Student: What surface of the target does this binder cover?

Tutor: The target is a DUF3782 domain-containing protein from a Magnetococcales bacterium. The 64-residue minibinder pairs its first strand with an exposed target strand and lays its first helix across a neighbouring hydrophobic patch. All structures and binding changes here are computed, and none is confirmed by measurement.

Student: The target sequence is: MEIDLLVVNTEVVVLVEVKSRLTEDDVREHLTRLAEFKDFFREYADKRIMGAVAGIVIGESVERFAVNEGLFVMVQSGESMQFANDPEFQPRVW

The starting binder is: MSERFRVIVLIDDDEDDEELAKKVAEALKEALLKEFSELGGTPTSVRLERKDDGWRLTILFFKS

Predicted complex (target, then binder):
Amino acid sequence: MEIDLLVVNTEVVVLVEVKSRLTEDDVREHLTRLAEFKDFFREYADKRIMGAVAGIVIGESVERFAVNEGLFVMVQSGESMQFANDPEFQPRVW
Amino acid sequence: MSERFRVIVLIDDDEDDEELAKKVAEALKEALLKEFSELGGTPTSVRLERKDDGWRLTILFFKS
């Protein structure tokens, strides 16, 4: 798994939502937080914001939804976490 | 000339999954360090801190 973060003389902030069982509602709420983040945290207003969700249980449709919305998706695999995104995934920047 | 990059990862957890959030933070740390090493970057600071509402991972990279 490869994270493709492009950082050119700027700061990048990644917001991660973690739930043991990740639902589509959890993903939608996280997307709302991402859209509002800079309004509530003005110190990050000039930063590149990216999003991720992580869970132990993620349904196939929820995973696909999160990936299509531009989020990194991490799923528990054994004792570690693995990205569900394919190597060609490009994250959305808020 | 050298370039400095700062990546901040803010991990929000609820009361009942602090350990899962830490596993996520450790996995993200490993992935970021690997990715930047493959691009020729050298981490100069790596900090993982527990905050009131989650974890903050801060990594500074230096590319010469």
């Amino acid at each position: 798994m490869e994270i493709d973060l492009l950082v050119v003389n700027t700061e990048v902030v990644v917001l991660v939502e973690v739930k043991s069982r990740l639902t589509e509602d959890d993903v939608r709420e996280h997307l709302t937080r991402l859209a509002e983040f800079k309004d509530f945290f003005r110190e990050y207003a000039d930063k590149r914001i990216m999003g991720a969700v992580a869970g132990i249980v993620i349904g196939e449709s929820v995973e696909r939804f999160a990936v299509n919305e531009g989020l990194f998706v991490m799923v528990q695999s054994g004792e570690s976490m693995q990205f569900a995104n394919d190597p060609e995934f490009q994250p959305r920047v808020w | 000339m050298s370039e400095r990059f700062r990546v901040i990862v803010l991990i929000d957890d609820d009361e009942d999954d602090e350990e899962l959030a830490k596993k996520v933070a450790e996995a993200l740390k490993e992935a970021l360090l690997k990715e930047f090493s493959e691009l020729g970057g050298t981490p100069t600071s790596v900090r993982l801190e527990r905050k009131d509402d989650g974890w903050r991972l801060t990594i500074l990279f230096f590319k010469s």

Binder L28, in the helix, rests against target M74 and F83. In what direction, if any, does L28M move predicted binding?

Tutor: Upward, so this mutant becomes the parent sequence. Methionine keeps both partners, and binder F36 gains contact with target L5. The flexible side chain may fit the patch better than branched leucine.

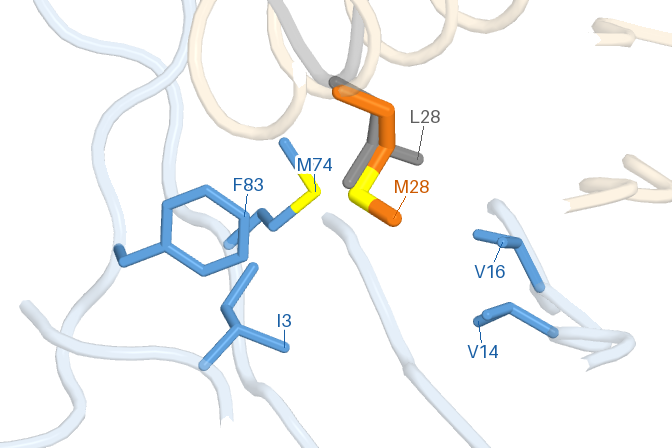
L28M, with the old side chain gray, the new one orange, and target residues including M74 and F83 blue. Dashes in these pictures mark polar contacts in a single prediction; the description keeps to bonds found in a majority of the models.

Student: Binder F5, in the first strand, touches target T10. Is F5E good or bad for predicted binding?

Tutor: Very bad. Glutamate only grazes target L6, N9 and T10, and contacts elsewhere with target L5, L15 and M81 are lost. A negative charge may be unwelcome near target E11.

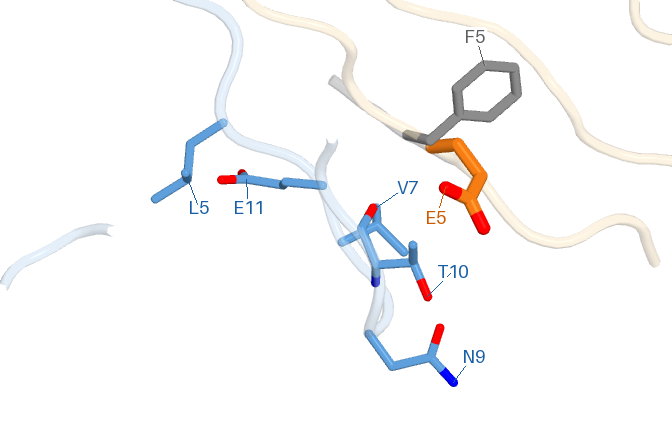
F5E beside target N9, T10 and E11.

Student: Binder L10 lies against target V13, L15 and F37, while its backbone pairs with V14 and V16. Would swapping the parent sequence for L10E improve predicted binding?

Tutor: No, a large setback. The mutant has no reliable modelled pose, probably because burying a charge among hydrophobic side chains is costly.

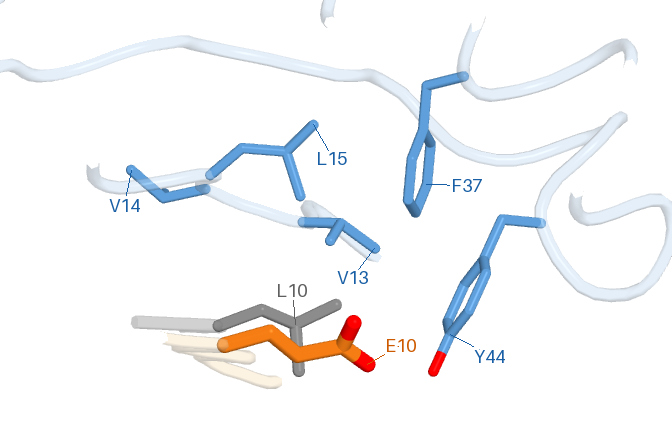
L10E laid onto the earlier design's pose, with target V13, L15 and F37.

Student: Binder A27, in the helix, touches target M81. Does A27G leave predicted affinity intact?

Tutor: Yes, about intact, and the parent sequence stays. Glycine only brushes target M74 and M81, while binder K23 and V24 lose some packing. The alanine methyl apparently contributes little.

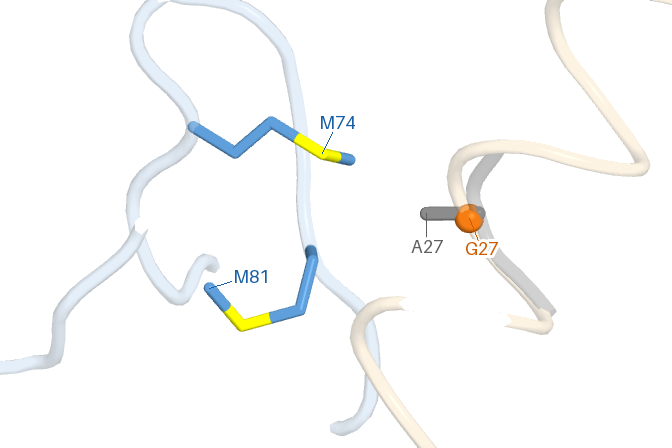
A27G with target M74 and M81.

Student: Binder A21, also helical, lightly touches target V18. Does A21L show enhanced predicted affinity?

Tutor: No, greatly diminished. Leucine does pack against V18, but distant contacts with target V8 and L5 disappear. The extra bulk may shift the binder's seating.

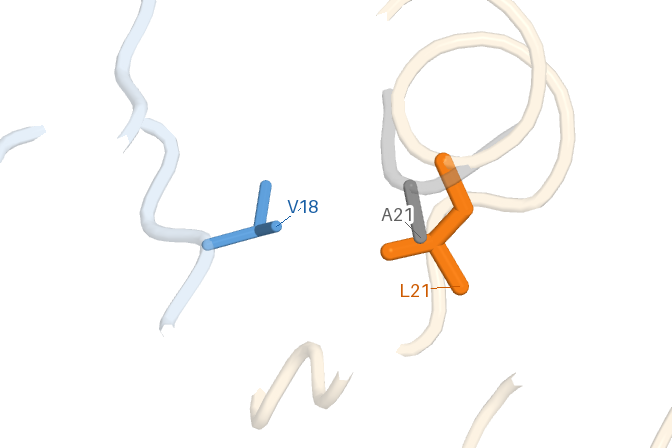
A21L with target V18.

Student: Binder D17, in a loop, grazes target S20. Is predicted binding increased, decreased or unchanged by D17L?

Tutor: Sharply decreased, with no dependable pose. Aspartate hydrogen-bonds to S20 in the starting model, so it may steady this loop in a way leucine cannot.

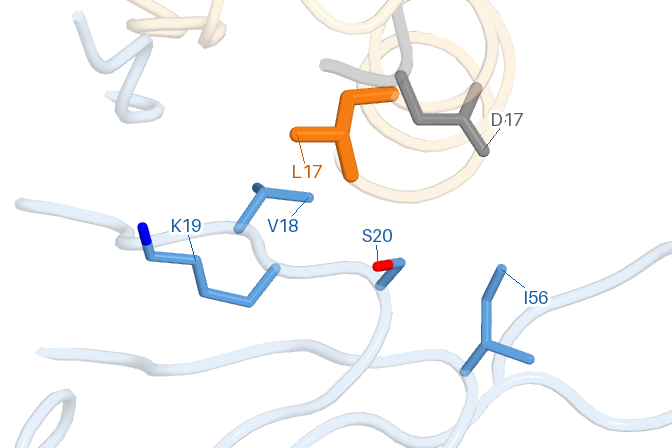
D17L near target K19 and S20.

Student: Binder K23 leans from the helix onto target M81. Which way, if any, does K23L move predicted binding?

Tutor: It stays about level, and the replacement is not kept. Leucine skims target Q76, E79 and M81, while binder I8 gains contact with target V13. The lysine's packing seems dispensable.

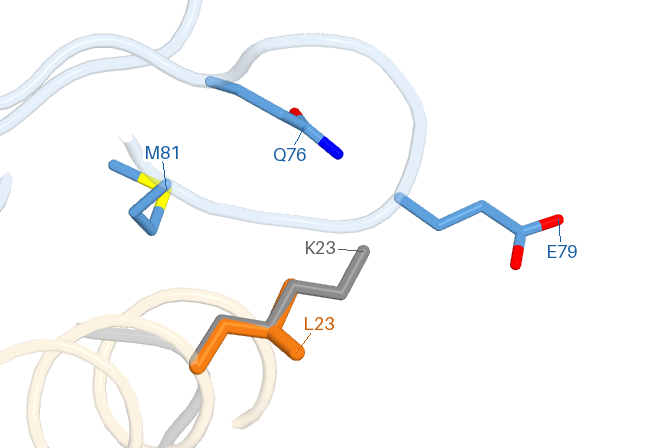
K23L with target Q76, E79 and M81.

Student: Binder D12, in the first strand, makes a backbone hydrogen bond to target V16 and sits near the similarly charged E17. Is D12R good or bad?

Tutor: Good for predicted binding, and it joins L28M in the parent sequence. Arginine forms a salt bridge with target E17, and its backbone pairs with V16 and V18. It also lies against target R33, despite their shared positive charge, and binder M28 reaches target V14. Turning repulsion from E17 into attraction probably explains the gain.

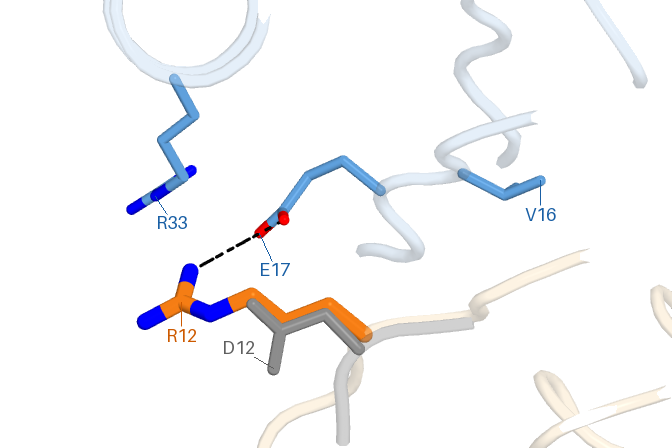
D12R with target V16, E17 and R33.

Student: Back at binder A27, against target M81, would switching to A27L improve predicted binding?

Tutor: No, it is a lateral change and is not adopted. Leucine reaches target M74, M81, Q82 and F83, but that wider contact brings no evident benefit.

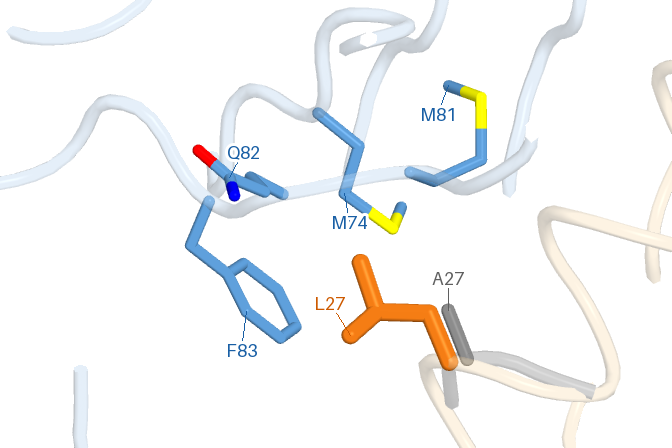
A27L with target M74, M81, Q82 and F83.

Student: Binder L39, in the helix, has no lasting contact with the target. Does L39E leave affinity intact?

Tutor: Yes, it is predicted to, and the parent sequence stands. Glutamate makes no stable contact either, which may be why the charge is tolerated.

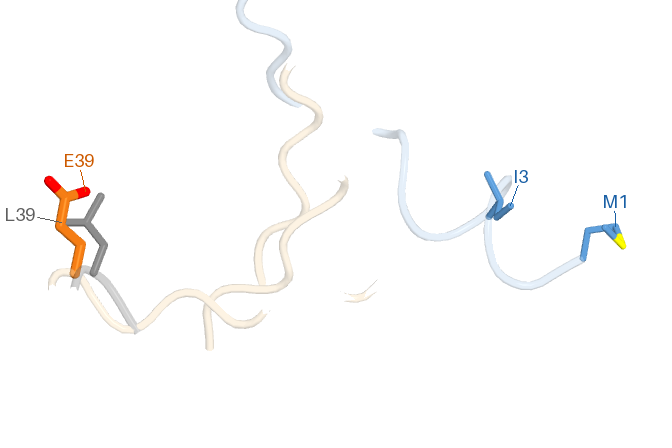
L39E with target M1 and I3.

Student: Binder A21 now sits against target V18. Does A21F enhance predicted affinity over the parent sequence?

Tutor: No, it is much diminished, and no trustworthy pose emerges. The ring probably cannot fit where the helix approaches the target so closely.

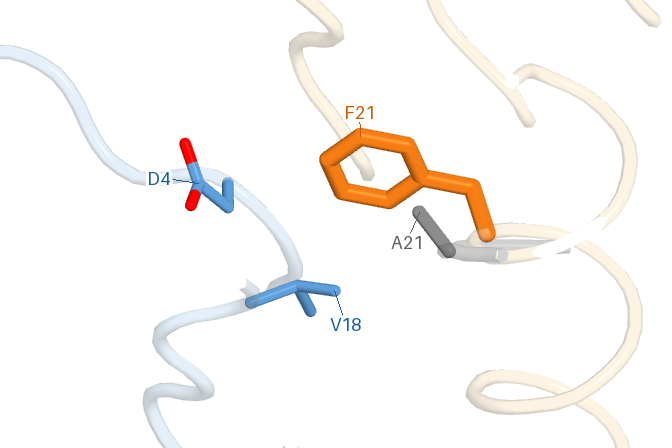
A21F with target D4 and V18.

Student: Binder R12 bridges to target E17, touches R33 and pairs with V16 and V18. How would you classify the predicted effect of R12I on binding?

Tutor: Strongly decreased. Isoleucine keeps the backbone bonds and the R33 contact but loses the salt bridge. Nearby, binder D14 and D17 lose their links to target K19 and S20, which binder E15 contacts instead. This suggests that the charge matters, perhaps along with the loop's arrangement.

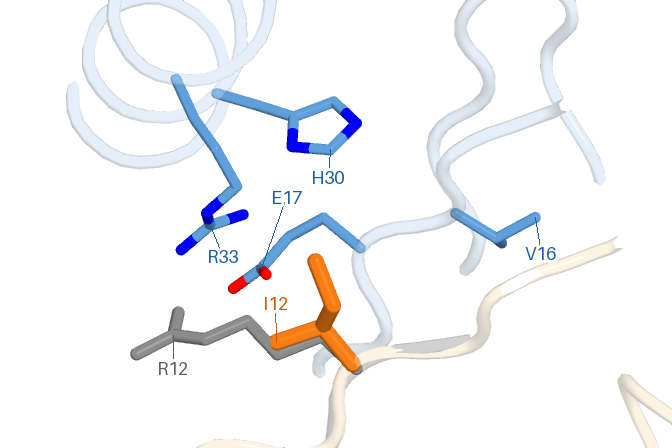
R12I with target V16, E17 and R33.

Student: Binder F5 still touches target T10. In what direction does F5N move predicted binding?

Tutor: Neither; it stays put, and phenylalanine remains. Asparagine only brushes target N9 and T10. The ring therefore seems unnecessary, which points to charge as the trouble with F5E, although that mutant has a different parent sequence.

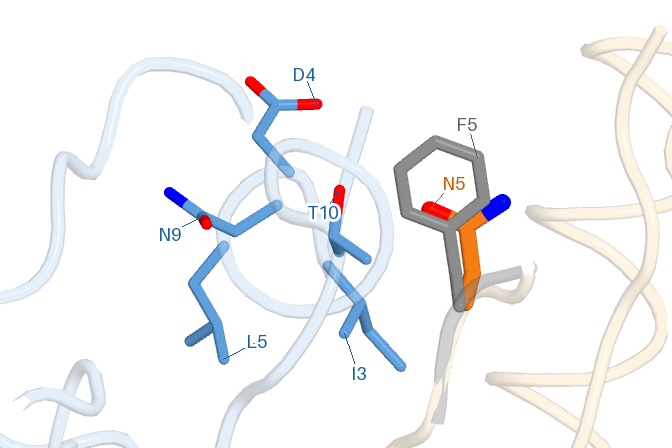
F5N near target L5, N9 and T10.

Student: With binder A21 resting on target V18, is A21Y good or bad for predicted binding?

Tutor: Very bad, and the binder cannot be placed with confidence. Leucine, phenylalanine and tyrosine all fare poorly here, making size the likely common problem.

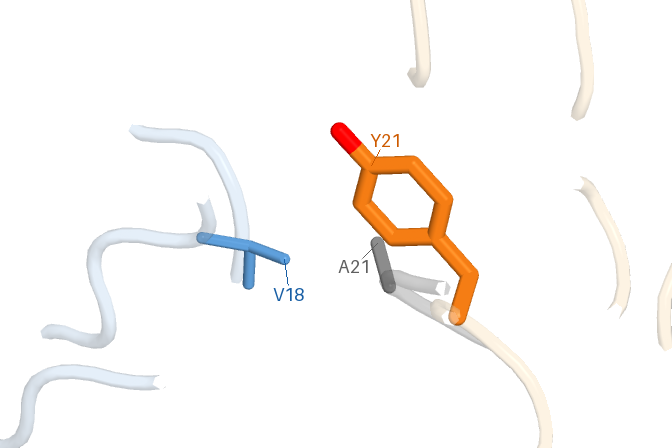
A21Y with target V18.

Student: Binder V24, in the helix, nestles among target V18, A54, M74 and M81. Would trading the parent sequence for V24L be an improvement?

Tutor: No, a large predicted setback. Leucine keeps only V18 and M81. Binder L20 also loses target M81, and binder M28 loses target V14 and F83. The longer side chain may prop the helix away from the patch.

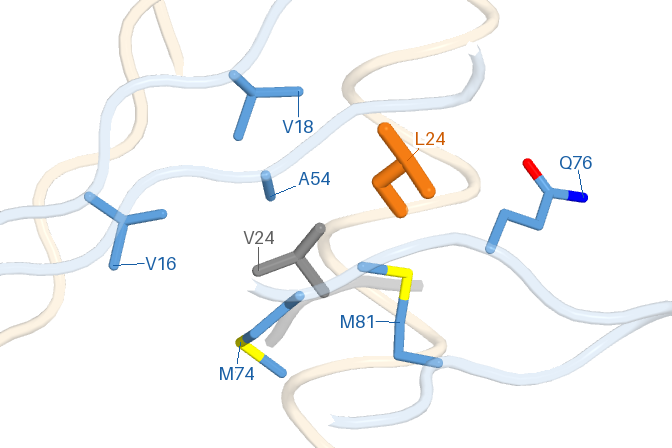
V24L among target V18, A54, M74 and M81.

Student: Binder E3, early in the first strand, just reaches target V8. Does E3V preserve predicted affinity?

Tutor: Yes, and the parent sequence is unchanged. Valine also only grazes V8. Binder S2 and R4 gain backbone hydrogen bonds to target L6 and T10, without an evident payoff.

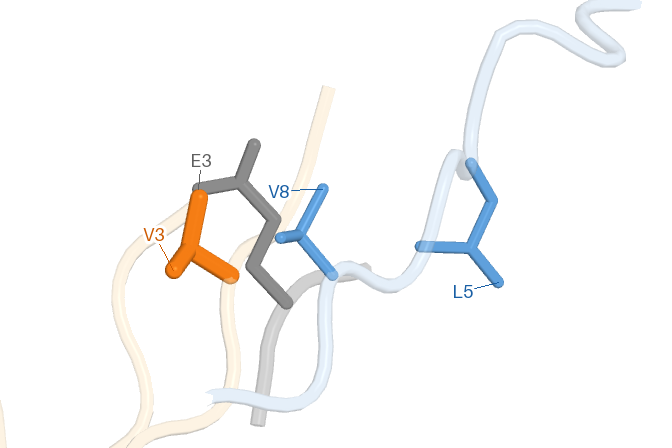
E3V with target L5 and V8.

Student: Binder A27 contacts target M81. Does the A27E mutant show enhanced predicted affinity?

Tutor: No, comparable, so alanine stays. Glutamate lies against target M74 and M81. The position may be open enough for the charged tip to remain in water.

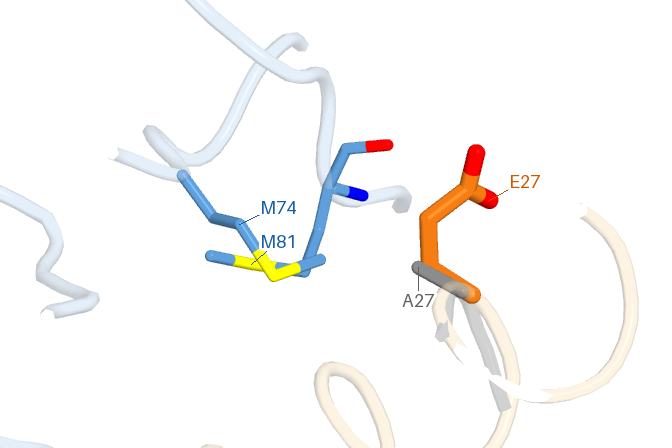
A27E with target M74 and M81.

Student: Binder G41, in a loop, makes no persistent target contact. Does G41F increase predicted binding, decrease it or leave it unchanged?

Tutor: It increases it, and the replacement enters the parent sequence. Phenylalanine has no steady partner on the target either, so the contacts do not explain the gain.

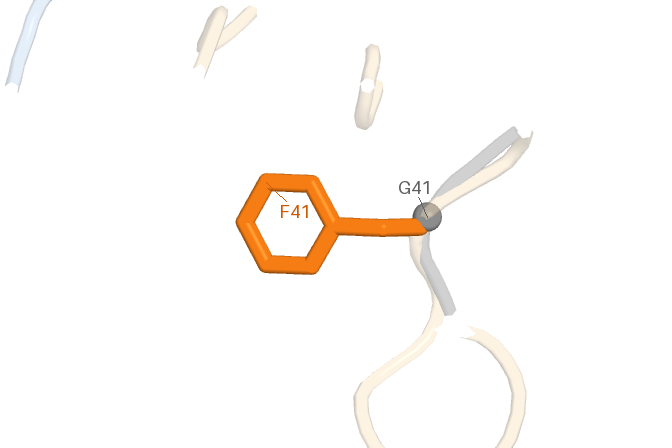
G41F, with no target residue close enough to be drawn.

Student: In this parent sequence, binder A27 still touches target M81. Which way does A27L move predicted binding now?

Tutor: It again holds about level and is not kept. Leucine spreads over target M74, M81, Q82 and F83, and binder K23 hydrogen-bonds to the backbone of target E79. The position appears largely indifferent to these replacements.

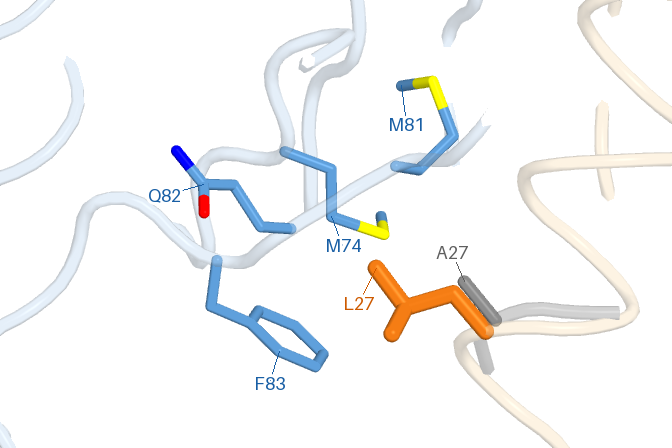
A27L beside target M74, M81, Q82 and F83.

Student: Which design is best overall?

Tutor: The one carrying L28M, D12R and G41F. It is predicted to bind far better than the starting binder, with a confidently modelled interface. Its sequence is: MSERFRVIVLIRDDEDDEELAKKVAEAMKEALLKEFSELGFTPTSVRLERKDDGWRLTILFFKS

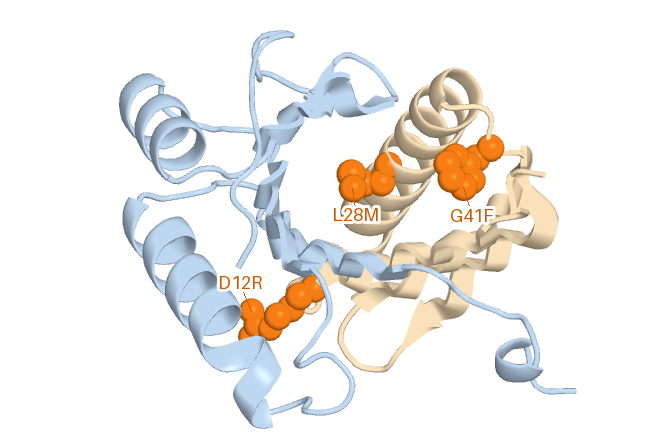
The whole final complex, with the target pale blue, the binder pale orange, and side chains that differ from the start as orange spheres.

Student: What does this target want from a binder?

Tutor: The predictions favor a binder strand whose backbone pairs along target V12 to V18, with hydrophobic L10 facing target V13, L15 and F37, and positive R12 facing target E17. In the following loop, they favor the hydrogen-bonding D17 beside target S20.

On the binder helix, they favor a close fit: small A21 against target V18, compact V24 in the hydrophobic patch, and flexible M28 against target M74 and F83. They also favor phenylalanine at binder position 41, for no visible reason. Binder positions 3, 23, 27 and 39 tolerate the replacements tried, without gain.

The changes they disfavor are a negative charge at binder position 5 or 10, an aliphatic side chain at 12 or 17, and added bulk at 21 or 24.